# Fitting a Helical Minibinder to a Trp/Phe Helix and an Acidic Loop

The binder covers a patch where one target helix offers a broad, mostly greasy face, rich in aromatic side chains, and a nearby loop adds an acidic spot. The target is the HipA N-terminal subdomain 1 domain-containing protein from Alteromonadales; the sequence shown may be one domain of it. The binder is a 71-residue minibinder.

Target sequence: MNEILRQGHVFANGELAGMLTQYKDANGTDSYSFEYNAEYISQGRCPIGYHFALSSTPYKHDVLHPFFTNLVSEGWVRVFQANRSRLDKRDDFGLLLANGGDLIGAISVKPATKDSA

Starting design: SEMERVLREVDRLAVRVAREGTEEDREMYATIREASESLRRERDRRSRRFRYYFRIFRDFVRDYIRERFPQ

Backbone model:
Amino acid sequence: MNEILRQGHVFANGELAGMLTQYKDANGTDSYSFEYNAEYISQGRCPIGYHFALSSTPYKHDVLHPFFTNLVSEGWVRVFQANRSRLDKRDDFGLLLANGGDLIGAISVKPATKDSA
Amino acid sequence: SEMERVLREVDRLAVRVAREGTEEDREMYATIREASESLRRERDRRSRRFRYYFRIFRDFVRDYIRERFPQ
Repeated sequence: MNEILRQGHVFANGELAGMLTQYKDANGTDSYSFEYNAEYISQGRCPIGYHFALSSTPYKHDVLHPFFTNLVSEGWVRVFQANRSRLDKRDDFGLLLANGGDLIGAISVKPATKDSA
Repeated sequence: SEMERVLREVDRLAVRVAREGTEEDREMYATIREASESLRRERDRRSRRFRYYFRIFRDFVRDYIRERFPQ
């Protein structure tokens, strides 16, 4: 059974495009999904990237898709960001959530609040 | 320039790390040196990408010095 670990809202040019979700199964194996926001689809907005054509069906992968990992810095930038955020430098999704709000380009990723109540 | 000032801070940090740094400080300093060399090799220093990476570098170096090697 897959449990939701963490989620992020994905924005394109300031518009909420969808939700990126990390799951963990009973064996401790991660998996990920990206699901477009229904309104984003209905408005006919541009896809977030060429691998993510508009679709109401979630995209699912065993790893964080390279489209998202490429938003995370590498090398010394990753080390600095991980240290500042007190995260494991191998935690691509965690680094994306912590630093994804201030990216160069059209895409940003912000943590979905887990205490929405 | 601001870059030159930050790089001088990195040079001075070497002495502090050698004298009073932990093994973790020495490893972090090596990463800071790698970052400084990467930034020095950049040919287009007016690009949005360069300014973004320099800001991260500058802020981290100054915070690190303040937290680990105050004064």

The structures and binding effects described here all come from computation; none has been measured.

On the target's helix, the starting design meets Trp76, Val77, Val79, Phe80 and Asn83; on its loop, Asp102 and Ile104. Two binder helices do the work. Helix 2 supplies Met28, Thr31, Ile32, Ala35 and Leu39, all against the target helix. Helix 3 supplies Tyr53, Ile56, Phe57 and Phe60 against the same helix, while Arg49, Tyr52 and Arg55 reach the loop.

Each variant carries one mutation and is compared with the working design, the best so far. A mutation is kept only if predicted binding improves.

## 1. Met28Arg

The first mutation, Met28Arg, puts a charged side chain near the start of binder helix 2. The variant is less likely to bind, by the model, so Met28 stays. In the starting design, Met28 lies against target Phe80 and Asn83. With arginine, the model does not settle on a placement that can be trusted, so the new contacts can't be read. A likely reason is that a positive charge is a poor substitute for a greasy chain beside Phe80.

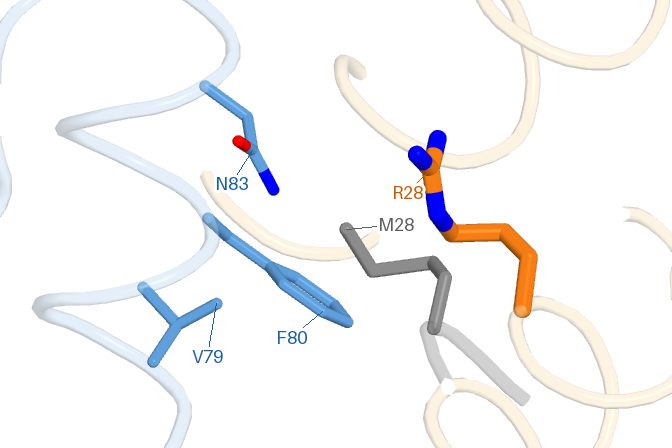
Close-up of Met28Arg near target Val79, Phe80 and Asn83, with the old side chain gray, the new one orange and the target's residues blue. In every panel, a dashed line is a polar contact in that particular model; the discussion ignores those that don't recur across predictions.

## 2. Phe60Asn

Phe60Asn swaps an aromatic ring for a small polar amide toward the end of binder helix 3. Predicted affinity decreases sharply, and the working design keeps Phe60. That ring rests on target Phe80 and Asn83. The model gives no reliable position for the asparagine variant. The loss probably reflects the missing nonpolar surface, since asparagine is both smaller and more polar.

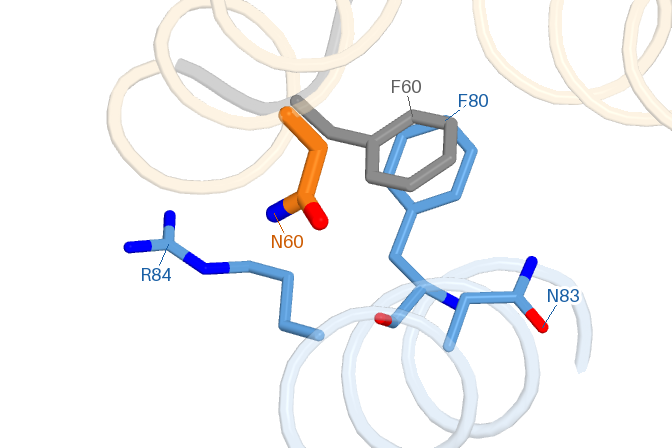
Close-up of Phe60Asn near target Phe80, Asn83 and Arg84.

## 3. Arg49Ala

Arg49Ala trims a long charged side chain to a methyl group in binder helix 3, near the target's loop. Predicted affinity stays about where it was, and the mutation is not carried forward. Arg49 lies along target Ile104; alanine only grazes it. The contact therefore seems to add little to predicted binding, perhaps because a charged side chain gains little from a greasy isoleucine.

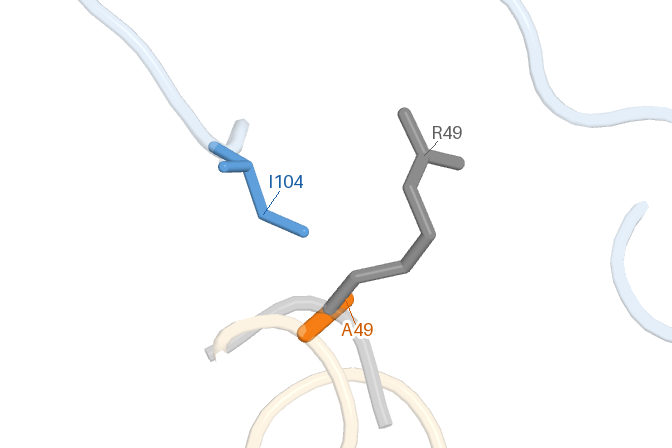
Close-up of Arg49Ala near target Ile104.

## 4. Ile32Met

Ile32Met exchanges one nonpolar side chain for another in the middle of binder helix 2. The variant is more likely to bind, by the model, and becomes the working design. Both side chains pack against target Phe80, so the direct contact keeps its partner. Elsewhere, binder Ser38 gains a hydrogen bond to target Trp76, and binder Phe57 now also meets Phe80. Methionine's longer, more flexible chain may suit the aromatic surface better while staying nonpolar.

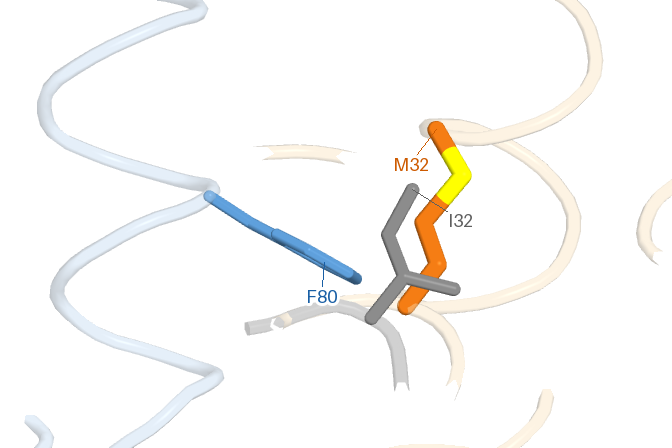
Close-up of Ile32Met near target Phe80.

## 5. Ala35Leu

Ala35Leu enlarges a small side chain on binder helix 2, one turn beyond Met32. Predicted affinity falls steeply, and Ala35 is retained. Alanine sits against target Trp76 and Phe80, two large aromatic residues. The model finds no dependable arrangement for the leucine variant. More greasy surface might have been expected to help here, so the likelier problem is size: the extra bulk may not fit between the helices.

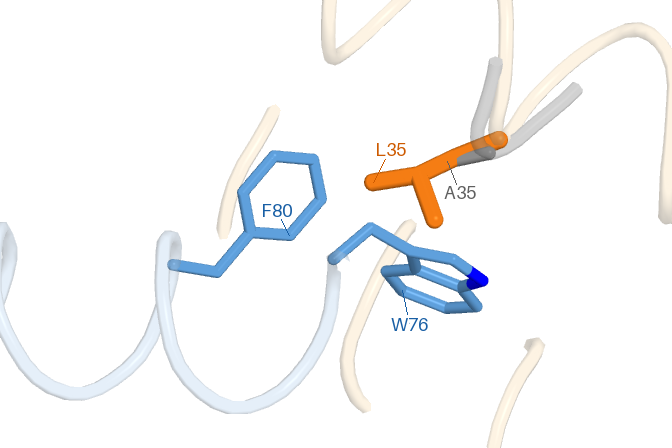
Close-up of Ala35Leu near target Trp76 and Phe80, with the variant laid onto the earlier design's pose.

## 6. Phe60Trp

Phe60Trp returns to the position tested with asparagine, this time keeping an aromatic side chain but making it larger. The variant is far less likely to bind, by the model, and Phe60 remains. Phenylalanine covers target Phe80 and Asn83, whereas the tryptophan variant has no placement firm enough to interpret. Aromatic character alone is evidently not enough in the model; tryptophan's added size is a plausible cause.

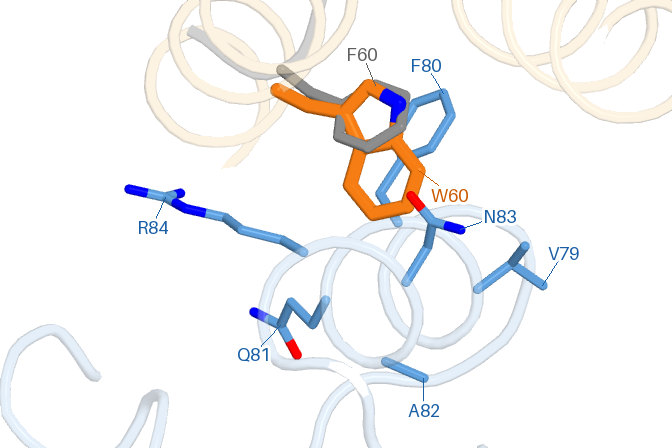
Close-up of Phe60Trp near target Val79, Phe80, Gln81, Ala82, Asn83 and Arg84.

## 7. Tyr64Trp

Tyr64Trp changes one aromatic residue to a bulkier one, a turn past Phe60 on binder helix 3. Predicted affinity decreases, so the working design is unchanged. Tyr64 makes only light contact with target Asn83, and tryptophan holds no lasting contact with the target at all. Losing so slight a touch does not fully explain the drop, though the larger ring may be awkward at this edge.

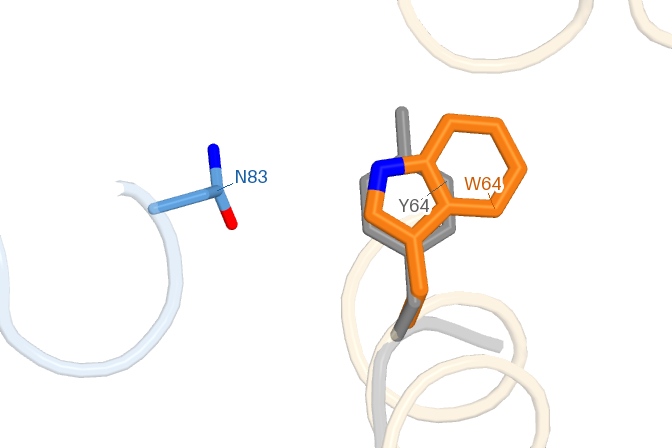
Close-up of Tyr64Trp near target Asn83.

## 8. Met28Val

Met28Val keeps position 28 nonpolar but shortens the side chain. The model predicts a large loss of binding, and Met28 stays. Methionine reaches target Phe80 and Asn83; valine keeps no stable contact with the target. Nearby contacts shift too: binder Ser38 loses its hydrogen bond to Trp76, Tyr52 gains one to Gln81, and Ile56 trades Val77 for Phe80. These gains do not make up for the loss. Valine is probably too short to cover the surface that methionine covers.

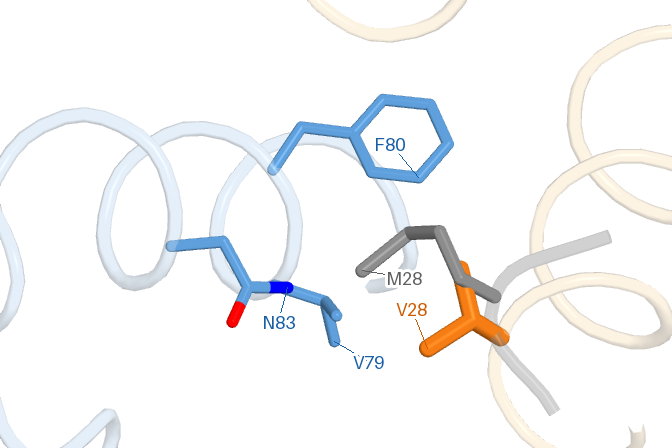
Close-up of Met28Val near target Val79, Phe80 and Asn83.

## 9. Tyr52Phe

Tyr52Phe removes a single hydroxyl group from binder helix 3, beside the target's loop. Predicted affinity is essentially unchanged, and the working design keeps tyrosine. The Tyr52 side chain hydrogen-bonds to the backbone of target Asp102 and packs against Asp102 and Ile104. Phenylalanine keeps the packing but loses that bond, and the Ser38 bond to Trp76 disappears as well. The tyrosine's hydrogen bond therefore appears to count for little in the prediction.

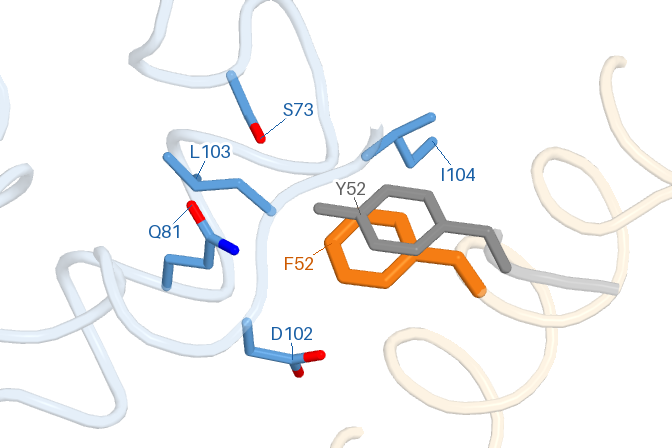
Close-up of Tyr52Phe near target Ser73, Gln81, Asp102, Leu103 and Ile104.

## 10. Ser38His

Ser38His places a larger, ring-bearing side chain near the end of binder helix 2. The prediction barely moves, and Ser38 is kept. Serine hydrogen-bonds to target Trp76; histidine does the same and also packs against it. Elsewhere, Tyr52 gains a hydrogen bond to target Gln81 and Ile56 gains contact with Phe80, while Phe57 loses its contact with Phe80. The gains and losses may roughly cancel.

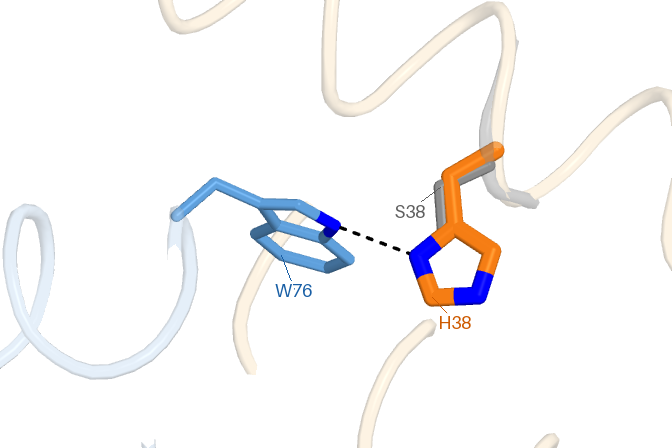
Close-up of Ser38His near target Trp76.

## 11. Thr31Gln

Thr31Gln lengthens a compact side chain on binder helix 2 and ends it in a polar amide. By the model, this variant is less likely to bind, and Thr31 remains. Threonine nestles against target Trp76, Val79 and Phe80; glutamine makes only faint contact with all three. Binder Met28 also loses Asn83, and Met32 loses Phe80. A longer polar chain probably sits poorly among these largely nonpolar neighbors.

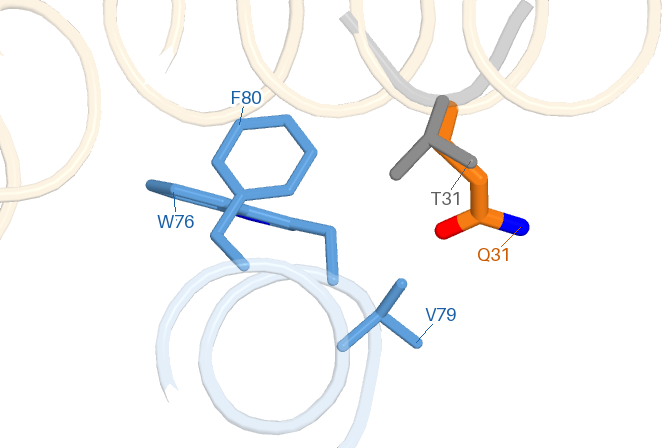
Close-up of Thr31Gln near target Trp76, Val79 and Phe80.

## 12. Met28Gln

Met28Gln keeps roughly the length of methionine but makes the side chain polar. Predicted affinity drops heavily, and methionine holds its place. It packs on target Phe80 and Asn83, while the glutamine variant yields no pose worth reading in detail. Because the two side chains are similar in length, polarity is the likelier culprit. Taken with the arginine and valine variants, this suggests that position 28 needs both reach and a nonpolar surface.

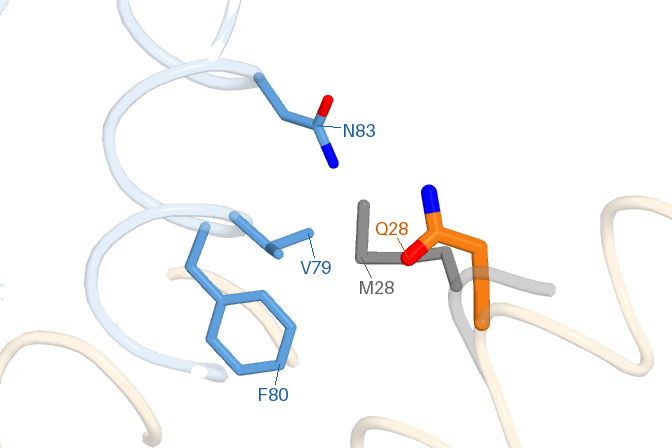
Close-up of Met28Gln near target Val79, Phe80 and Asn83.

## 13. Glu67Lys

Glu67Lys reverses a charge near the far end of binder helix 3. The variant is less likely to bind, by the model, and Glu67 stays. Glutamate lightly touches target Arg86, its opposite in charge; lysine keeps no steady contact. Two positive charges repel each other, which probably contributes to the decrease even though the original contact is slight.

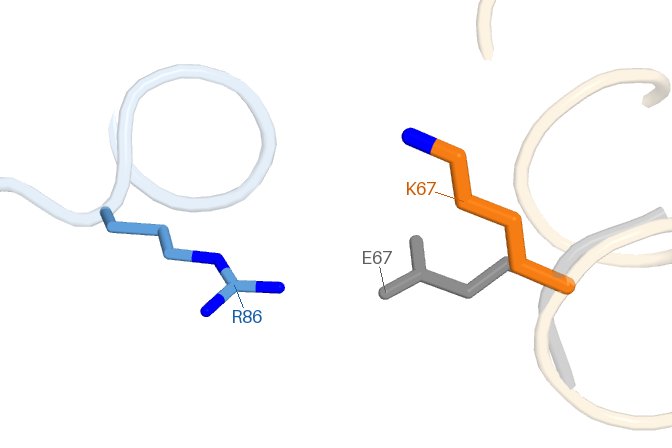
Close-up of Glu67Lys near target Arg86.

## 14. Asp59Trp

Asp59Trp replaces a small acidic side chain on binder helix 3 with a large aromatic one. Predicted affinity decreases, and Asp59 is kept. Aspartate only brushes target Arg84, whereas tryptophan packs against it. More contact thus comes with a worse prediction. One plausible reason is the loss of a negative charge near a positively charged arginine.

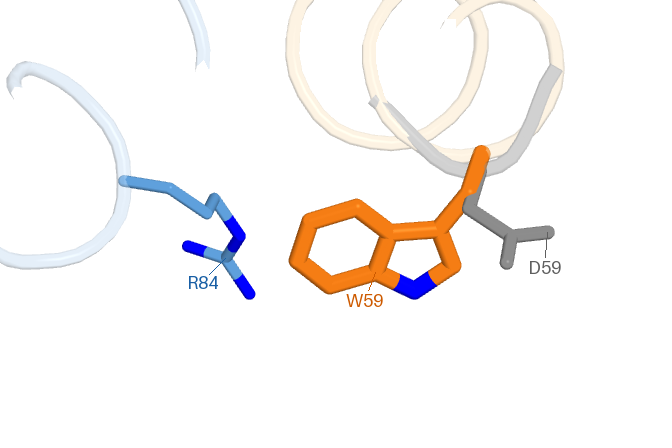
Close-up of Asp59Trp near target Arg84.

## 15. Ala35Gly

Ala35Gly removes the last side-chain carbon at the position where leucine was tried. The model favors this variant, with a clear increase in predicted affinity, and it becomes the working design. Alanine packs on target Trp76 and Phe80; glycine barely reaches Trp76, and the Ser38 hydrogen bond to Trp76 is lost. The listed contacts do not explain the gain. Set beside the leucine result, it hints that minimal bulk suits this spot, even though glycine usually makes a helix less stable.

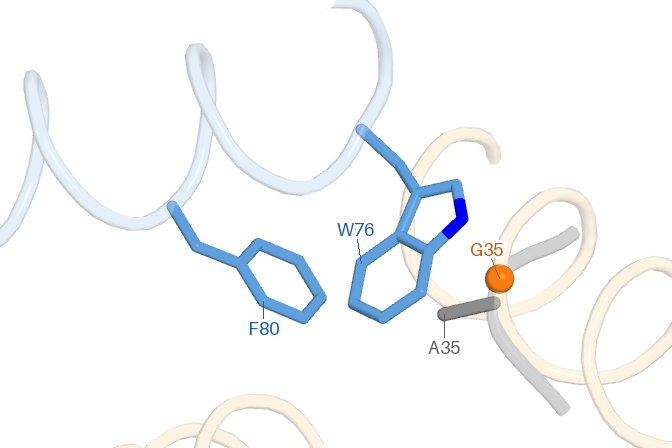
Close-up of Ala35Gly near target Trp76 and Phe80.

## 16. Thr31Phe

Thr31Phe puts a large aromatic ring at position 31 of binder helix 2. Predicted affinity decreases, so threonine stays. Both side chains pack on target Trp76, Val79 and Phe80, and binder Glu34 gains contact with Trp76. Other contacts suffer: Met28 loses Asn83, Leu39 loses Trp76, and Tyr52 loses its hydrogen bond to the backbone of Asp102. Like glutamine, phenylalanine is larger than threonine, and its bulk may disturb the surrounding fit.

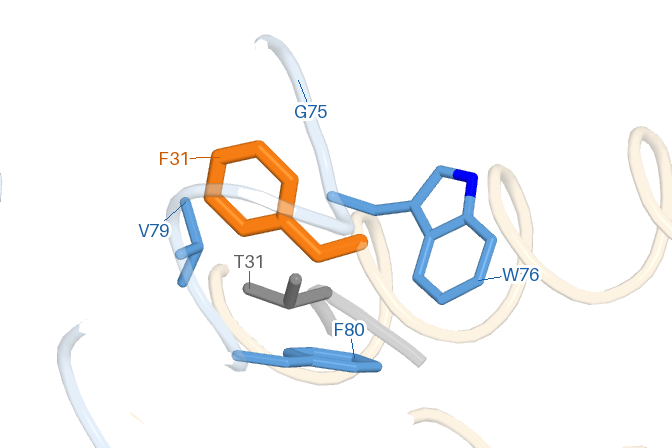
Close-up of Thr31Phe near target Gly75, Trp76, Val79 and Phe80.

## 17. Tyr52Arg

Tyr52Arg brings a long, positively charged side chain to the target's loop. The variant is far more likely to bind, by the model, and becomes the working design. Tyrosine hydrogen-bonds to the backbone of target Asp102 and packs on Asp102, Leu103 and Ile104. Arginine keeps that bond and the packing on Asp102 and Ile104, then adds a salt bridge with Asp102 and a hydrogen bond to Ser73. The likely advantage is charge: a positive side chain now faces an acidic one.

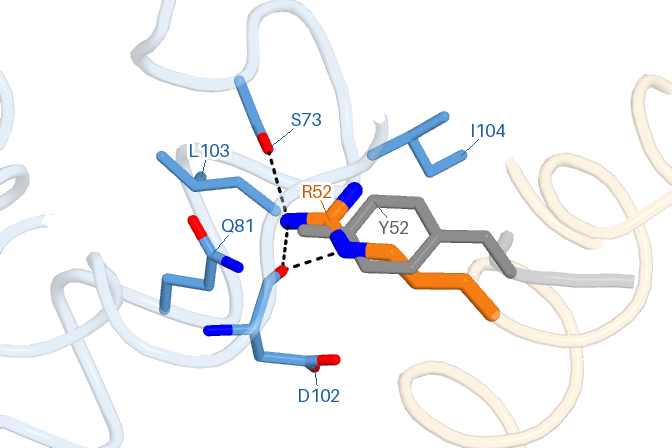
Close-up of Tyr52Arg near target Ser73, Gln81, Asp102, Leu103 and Ile104.

## 18. Arg52Glu

Arg52Glu reverses the charge at position 52. Predicted affinity collapses, and Arg52 is retained. Its salt bridge, hydrogen bonds and packing all vanish, as glutamate finds no lasting contact with the target. Binder Arg55 also loses its salt bridge with Asp102, while Ile56 shifts from target Val77 to Phe80. Repulsion between glutamate and Asp102, both negative, is the probable cause.

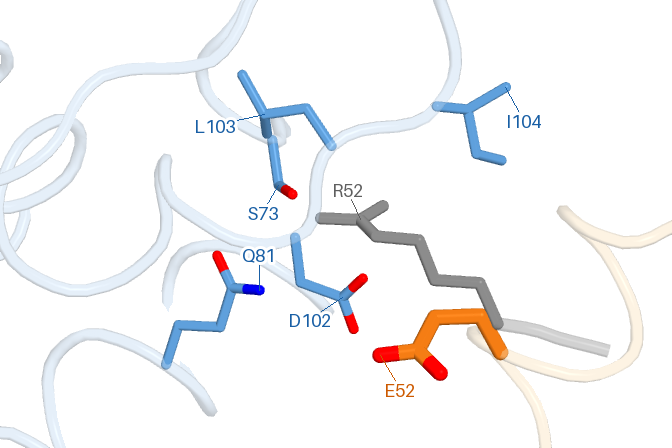
Close-up of Arg52Glu near target Ser73, Gln81, Asp102, Leu103 and Ile104.

## The final design

The best design overall is the starting sequence with Ile32Met + Ala35Gly + Tyr52Arg. Its predicted affinity is far higher than the starting design's, and the model is confident in the interface.

Final design: SEMERVLREVDRLAVRVAREGTEEDREMYATMREGSESLRRERDRRSRRFRRYFRIFRDFVRDYIRERFPQ

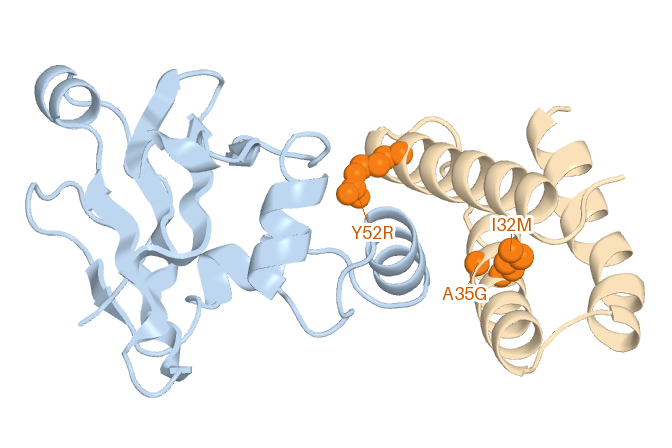
The whole final complex, with the target pale blue, the binder pale orange and the side chains that differ from the start shown as orange spheres.

## What this target wants from a binder

Against the target's Trp76–Phe80 helix face, the predictions favor a nonpolar, carefully sized surface. Position 28 wants a long, uncharged, greasy chain: methionine outperforms arginine, valine and glutamine. Position 60 wants phenylalanine, since both a small polar residue and a larger aromatic one do badly. At position 32, methionine is preferred to isoleucine, the only alternative tried.

Size matters just as much where the helices come close. Position 35 favors glycine over alanine and rejects leucine, though the contacts do not show why. Position 31 favors compact threonine over glutamine or phenylalanine.

At the loop, the predictions favor a positive charge facing Asp102. Arginine at position 52 is the clearest gain, tyrosine and phenylalanine are roughly equal, and glutamate should be avoided. Arg55 also pairs with Asp102 in the final design, but no mutation tests it directly. The same holds for Leu39, Tyr53, Ile56 and Phe57, which pack against the target helix.

Near target Arg84 and Arg86, keeping the binder's acidic Asp59 and Glu67 looks prudent, although each rests on a single variant. Tyr64 is also better left alone than enlarged to tryptophan. Positions 38 and 49 seem more forgiving: histidine and alanine, respectively, change little there.

The broader lesson is that more contact does not guarantee better predicted binding. Matching size, polarity and charge to each part of the surface is the safer guide.